# Side-chain replacements in a minibinder against a NET domain

The target is the NET domain of bromodomain-containing protein C631.02 from Schizosaccharomyces pombe.

Target sequence: RSLSVDIYPPITYEMQNELAEQCNYLSADQLSHVAEILRAALPHLRNTDEIEIDVSAMPPDVFYKVYYYVCKGDEIGAEAL

Starting design, an 81-residue minibinder: GYILRIRIIRVGNMTVYIFYPIYREEGGEEEEEEEREIERIIERIIRELEENAENEEEIEEIIRRYSREYGINVRRRRRNQ

All structures here are model-generated, and the effects on binding are predicted by scoring them, not measured.

The binder's first strand runs alongside a target strand, with binder Tyr2, Leu4, Ile6 and Ile8 making backbone hydrogen bonds to target Val55, Ile53, Ile51 and Asp49. Between them, binder Arg5 and Arg7 form salt bridges with target Glu52 and Glu50. On the second strand, Tyr17 and Phe19 lie against the target's helices. On the third, Asn73 and Arg75 hydrogen-bond to the target backbone around Leu26, while Arg77 pairs with target Asp29.

Each mutant is compared with the parent sequence, meaning the best design so far.

## 1. Ile6Leu and Arg75Gln

Together, Ile6Leu and Arg75Gln are predicted to be neutral, and the parent stays. Leu6 keeps the strand pairing and reaches target Leu31 and Ala35. Gln75 gives up the hydrogen bond to target Leu26 but rests against Leu26 and Leu31, so gains and losses may cancel.

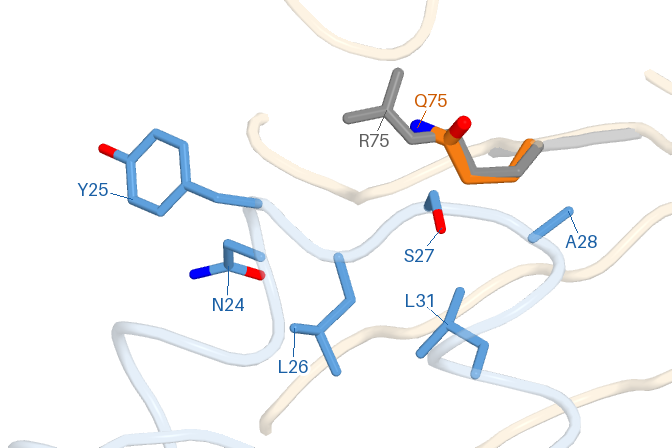
Arg75Gln, with the old side chain gray, the new one orange, and target residues including Leu26, Ala28 and Leu31 blue. Each close-up shows one of several predicted models, with close polar atoms joined by dashes; some don't hold up in repeat predictions, and the text doesn't count them.

## 2. Ile6Asp and Ile8Tyr

The Ile6Asp, Ile8Tyr mutant is far inferior by the score and is discarded. Both isoleucines belonged to the pairing strand, and the mutant cannot be placed reliably. A plausible cause is putting aspartate's charge near target Ile51, beside an already acidic strand.

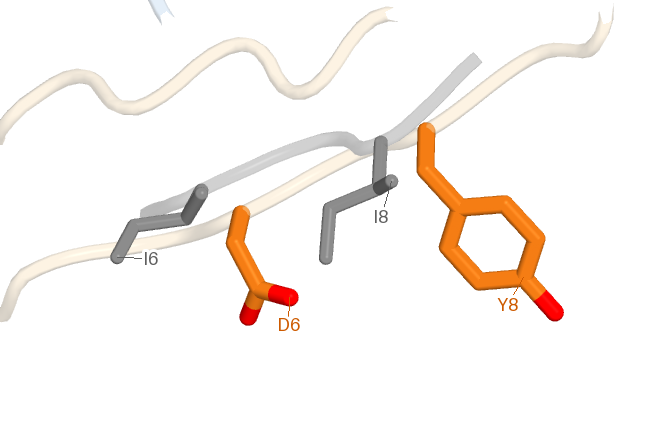
Ile6Asp and Ile8Tyr, with the old binder laid onto the new pose and no target residue near enough to draw.

## 3. Ile6Leu, Tyr23Pro, Ile42Thr and Arg76Tyr

Combining Ile6Leu, Tyr23Pro, Ile42Thr and Arg76Tyr leaves the score about level, so none is kept. Leu6 preserves the backbone bond to target Ile51. The other positions have little or no contact before or after, which may explain the tolerance.

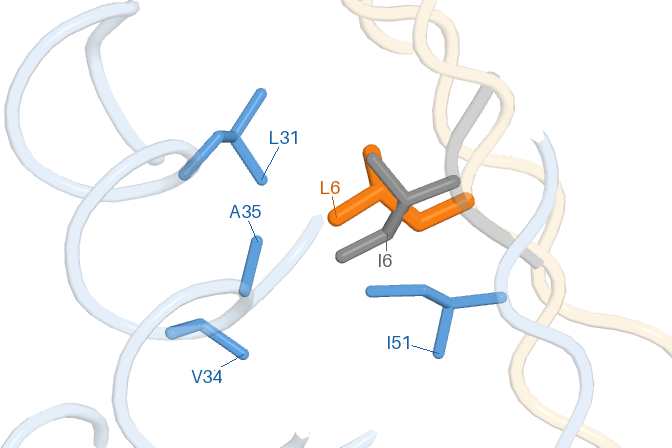
Ile6Leu beside target Leu31, Val34, Ala35 and Ile51.

## 4. Ala53Glu and Arg68Glu

The pair Ala53Glu and Arg68Glu is predicted to be slightly beneficial and enters the parent sequence. These positions, in a binder loop and the second helix, make no lasting target contact in either form. The contacts do not explain the gain.

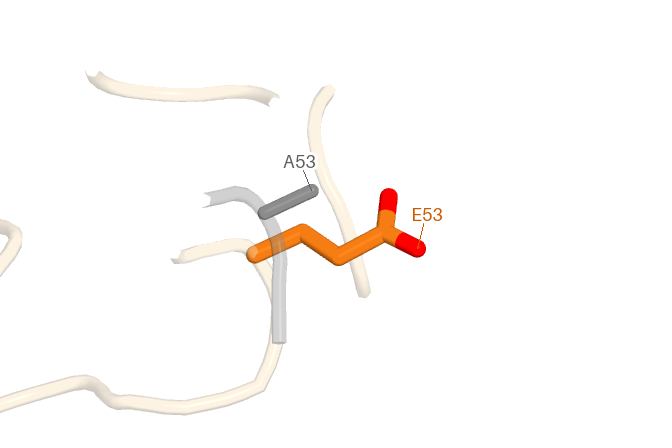
Ala53Glu, with no target residue close enough to show.

## 5. Tyr17Val and Asn73Phe

Tyr17Val with Asn73Phe is predicted to be strongly deleterious and is dropped. In the parent, Tyr17 covers target Ala28, Leu31 and Ser32, and Asn73 bonds to the backbone of target Cys23, Asn24 and Leu26. The mutant's placement is uncertain. Valine probably reaches too little surface, and phenylalanine cannot make side-chain hydrogen bonds like asparagine's; either could be responsible.

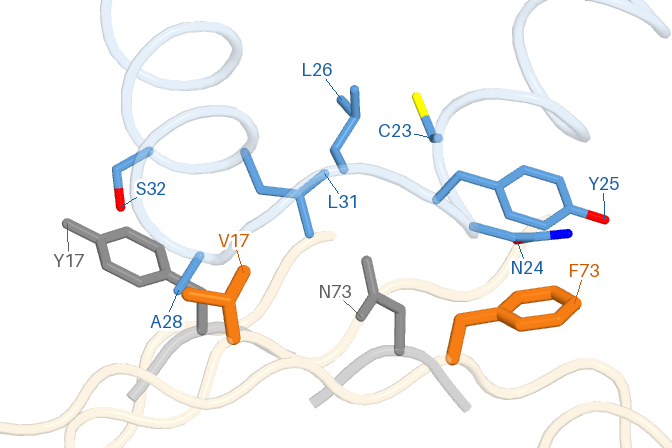
Tyr17Val and Asn73Phe near target Cys23, Asn24, Leu26, Leu31 and Ser32.

## 6. Asn73Leu and Arg77Leu

With Asn73Leu and Arg77Leu, the design is far inferior by the score, and the parent stands. Leu73 still touches target Asn24 but loses the backbone hydrogen bonds. Leu77 only grazes target Asp29 and Ser32, where arginine made a salt bridge and a hydrogen bond. This patch appears to need polar partners.

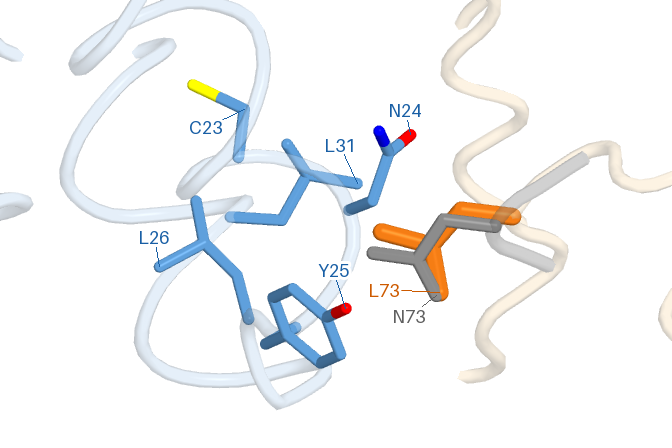
Asn73Leu beside target Cys23, Asn24 and Leu26.

## 7. Pro21Ala and Glu35Lys

Pro21Ala plus Glu35Lys is superior by the score and becomes the parent sequence. In the binder's first helix, Glu35 sat near the like charge of target Glu52; lysine turns that likely repulsion into a salt bridge. Ala21 only brushes target Ala20, though removing proline may regularize the second strand. The two contributions are not separated.

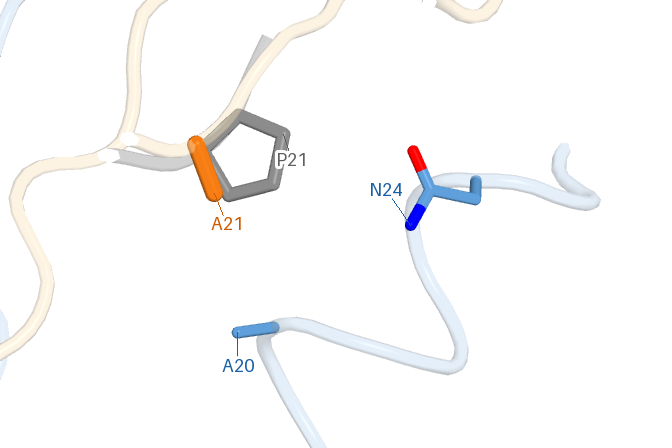
Pro21Ala with target Ala20 and Asn24.

## 8. Tyr20His and Arg75Gln

The replacements Tyr20His and Arg75Gln are predicted to be deleterious and are not retained. Gln75 adds packing against target Leu26 and Leu31 but forfeits arginine's bonds to the backbone of Tyr25 and Leu26. That trade may be unfavorable, although binder position 20, with no stable target contact, could act through the fold.

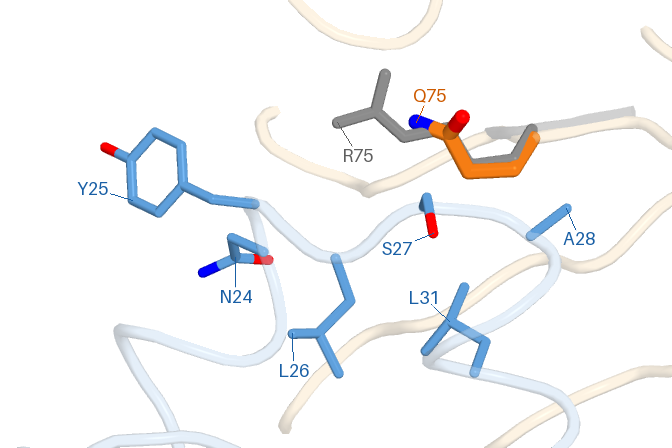
Arg75Gln among target Tyr25, Leu26 and Leu31.

## 9. Tyr2Val and Asn73Ser

The mutant carrying Tyr2Val and Asn73Ser is inferior by the score and is set aside. Val2 keeps the backbone bond to target Val55 but no longer reaches Asn17 and Ala20. Ser73 bonds only to target Asn24, losing Cys23 and Leu26. Both side chains may be too short.

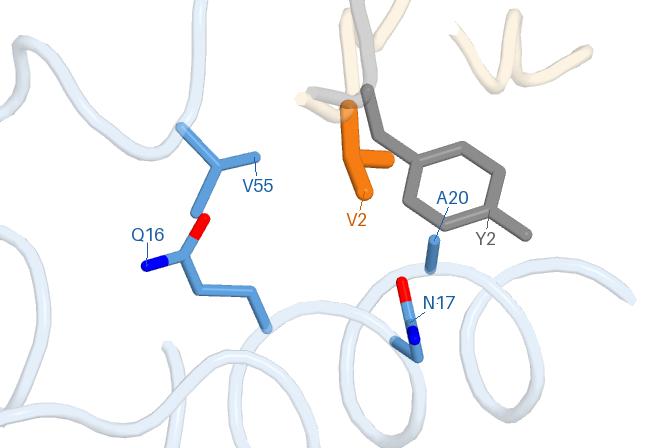
Tyr2Val near target Gln16, Asn17, Ala20 and Val55.

## 10. Ile6Leu and Arg75Gln

On the current parent, Ile6Leu and Arg75Gln are predicted to be deleterious, so neither is adopted. Position 6 shifts its packing from target Val34 to Leu31 and Ile51. The same pair was neutral in mutant 1, but Arg75 now bonds to target Tyr25 as well as Leu26, so there may be more to lose.

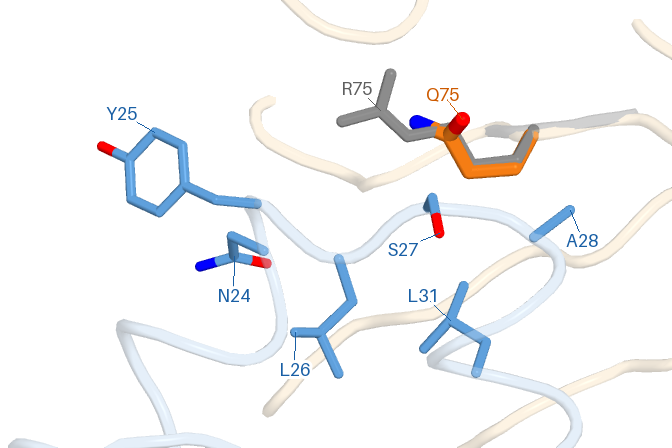
Arg75Gln against target Asn24 through Ala28 and Leu31.

## 11. Ile6Lys and Arg7Tyr

Ile6Lys and Arg7Tyr give a mutant that is far inferior by the score and is rejected. No dependable binding arrangement emerges. Lysine brings charge where isoleucine met target Val34, and tyrosine cannot replace arginine's salt bridge to target Glu50. As in mutant 2, charge at position 6 is a likely liability.

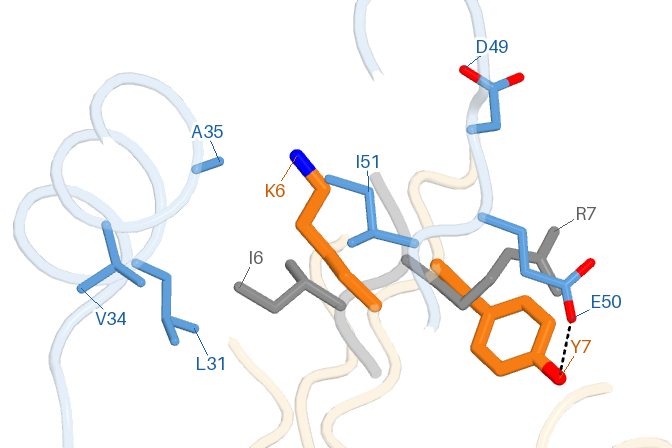
Ile6Lys and Arg7Tyr with target Val34, Glu50 and Ile51.

## 12. Tyr2Pro and Tyr23Pro

Introducing Tyr2Pro and Tyr23Pro is predicted to be deleterious, leaving the parent unchanged. Pro2 keeps tyrosine's contacts and adds packing with target Gln16 and Val55. However, binder Leu4 and Ile6 lose hydrophobic contacts, and Pro23, which is clear of the target, might disturb the second strand.

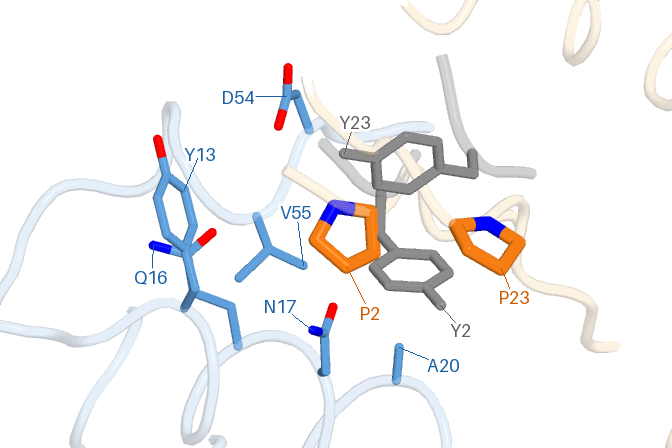
Tyr2Pro and Tyr23Pro with target Tyr13, Gln16, Ala20 and Val55.

## 13. Tyr2Pro, Ile6Leu, Asn13Asp and Arg75Gln

The combination of Tyr2Pro, Ile6Leu, Asn13Asp and Arg75Gln is slightly superior by the score, and all four are carried forward. Pro2 again adds target Gln16 and Val55, Leu6 trades target Val34 for Ile51, and Gln75 exchanges its backbone bonds for contact with target Leu31. Asp13 lies in a loop with no persistent contact. Three of these replacements appeared in inferior mutants, and the contacts do not show why this set fares better.

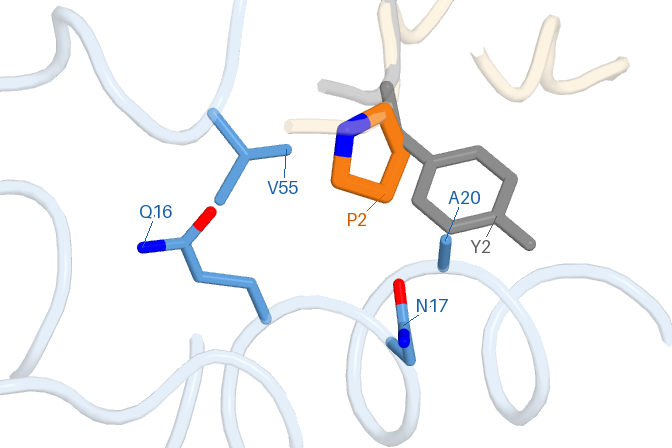
Tyr2Pro beside target Gln16, Asn17, Ala20 and Val55.

## 14. Tyr23Pro, Ile59Val, Glu61Arg and Ile72Leu

Tyr23Pro, Ile59Val, Glu61Arg and Ile72Leu are jointly predicted to be neutral and are not kept. Binder Tyr23's contact with target Ala20 disappears, apparently at little cost. The other positions, in the second helix and a loop, stay off the interface.

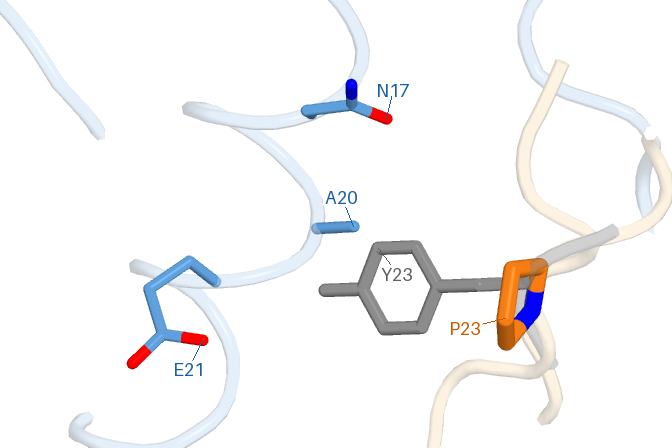
Tyr23Pro near target Asn17, Ala20 and Glu21.

## 15. Gly1Gln, Leu6Ile, Ala21Pro and Gln75Arg

The set Gly1Gln, Leu6Ile, Ala21Pro and Gln75Arg is predicted to be strongly deleterious, and the parent remains. Gln1 adds contact with target Tyr13, and Arg75 regains its bond to target Leu26. Along the paired strands, however, Ile6 and Leu4 lose packing with target Ile51 and Ile53, and Arg7 loses its bridge to Glu50. Restoring Pro21 may strain the sheet, but no single cause is isolated.

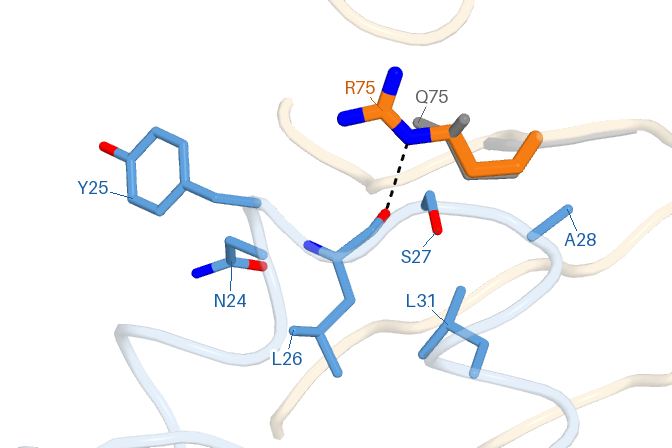
Gln75Arg with target Leu26, Ser27, Ala28 and Leu31.

## 16. Leu49Phe and Arg76Tyr

Leu49Phe with Arg76Tyr scores about the same as the parent, which is retained. Binder position 49, in the first helix, does not engage the target, and either residue at 76 merely skims target Ala28. Salt bridges from binder Arg5, Arg24 and Lys35 are lost without evident penalty.

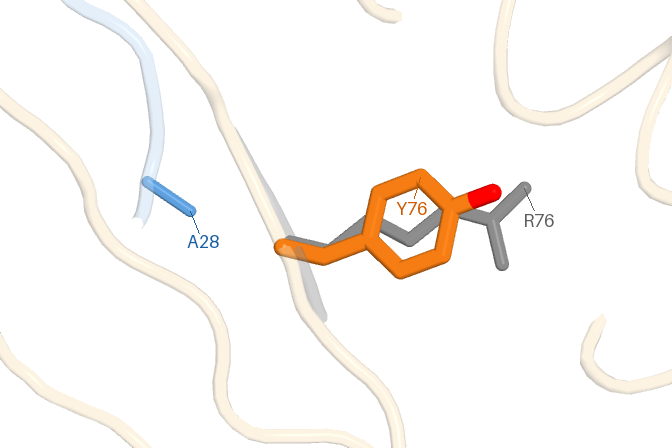
Arg76Tyr beside target Ala28.

## 17. Ile9Ala and Arg76Tyr

The effect of Ile9Ala and Arg76Tyr is predicted to be neutral, so the parent holds. Although position 9 is on the pairing strand, neither side chain there makes sustained target contact. Position 76 again stays at the margin of target Ala28.

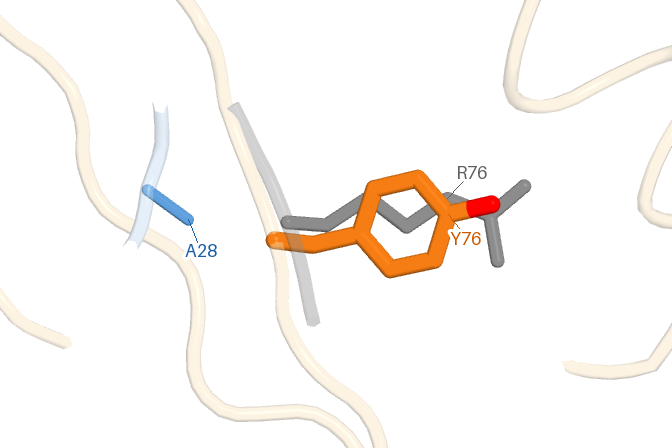
Arg76Tyr and neighboring target Ala28.

## The resulting design and what the target favors

The best design is mutant 13, far superior to the start by the score, with a confidently modelled interface. It carries Tyr2Pro, Ile6Leu, Asn13Asp, Pro21Ala, Glu35Lys, Ala53Glu, Arg68Glu and Arg75Gln.

Final sequence: GPILRLRIIRVGDMTVYIFYAIYREEGGEEEEEEKREIERIIERIIRELEENEENEEEIEEIIRRYSEEYGINVQRRRRNQ

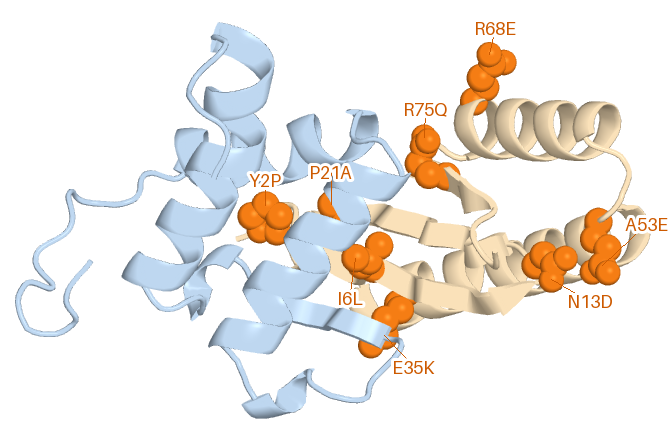
The final complex, with the target pale blue, the binder pale orange, and side chains that differ from the start as orange spheres.

The predictions favor a binder whose positions 2, 4, 6 and 8 pair with the target backbone from Val55 to Asp49, with aliphatic side chains at 4 and 6. Positive residues at binder positions 5, 7 and 35 complement target Glu50 and Glu52, although not every salt bridge appears essential. Against the target's helices, the favored designs keep aromatic residues at 17 and 19, asparagine at 73 for backbone hydrogen bonds, and arginine at 77 for target Asp29. Pro2 and Gln75 seem to depend on the accompanying sequence, and Ala21 appears preferable to proline.

Since the replacements come in groups, the cautions are inferences. The predictions argue against either charge at binder position 6, a small residue at 17, an acid facing target Glu52, and hydrophobic substitutes for the polar contacts at 7, 73 and 77.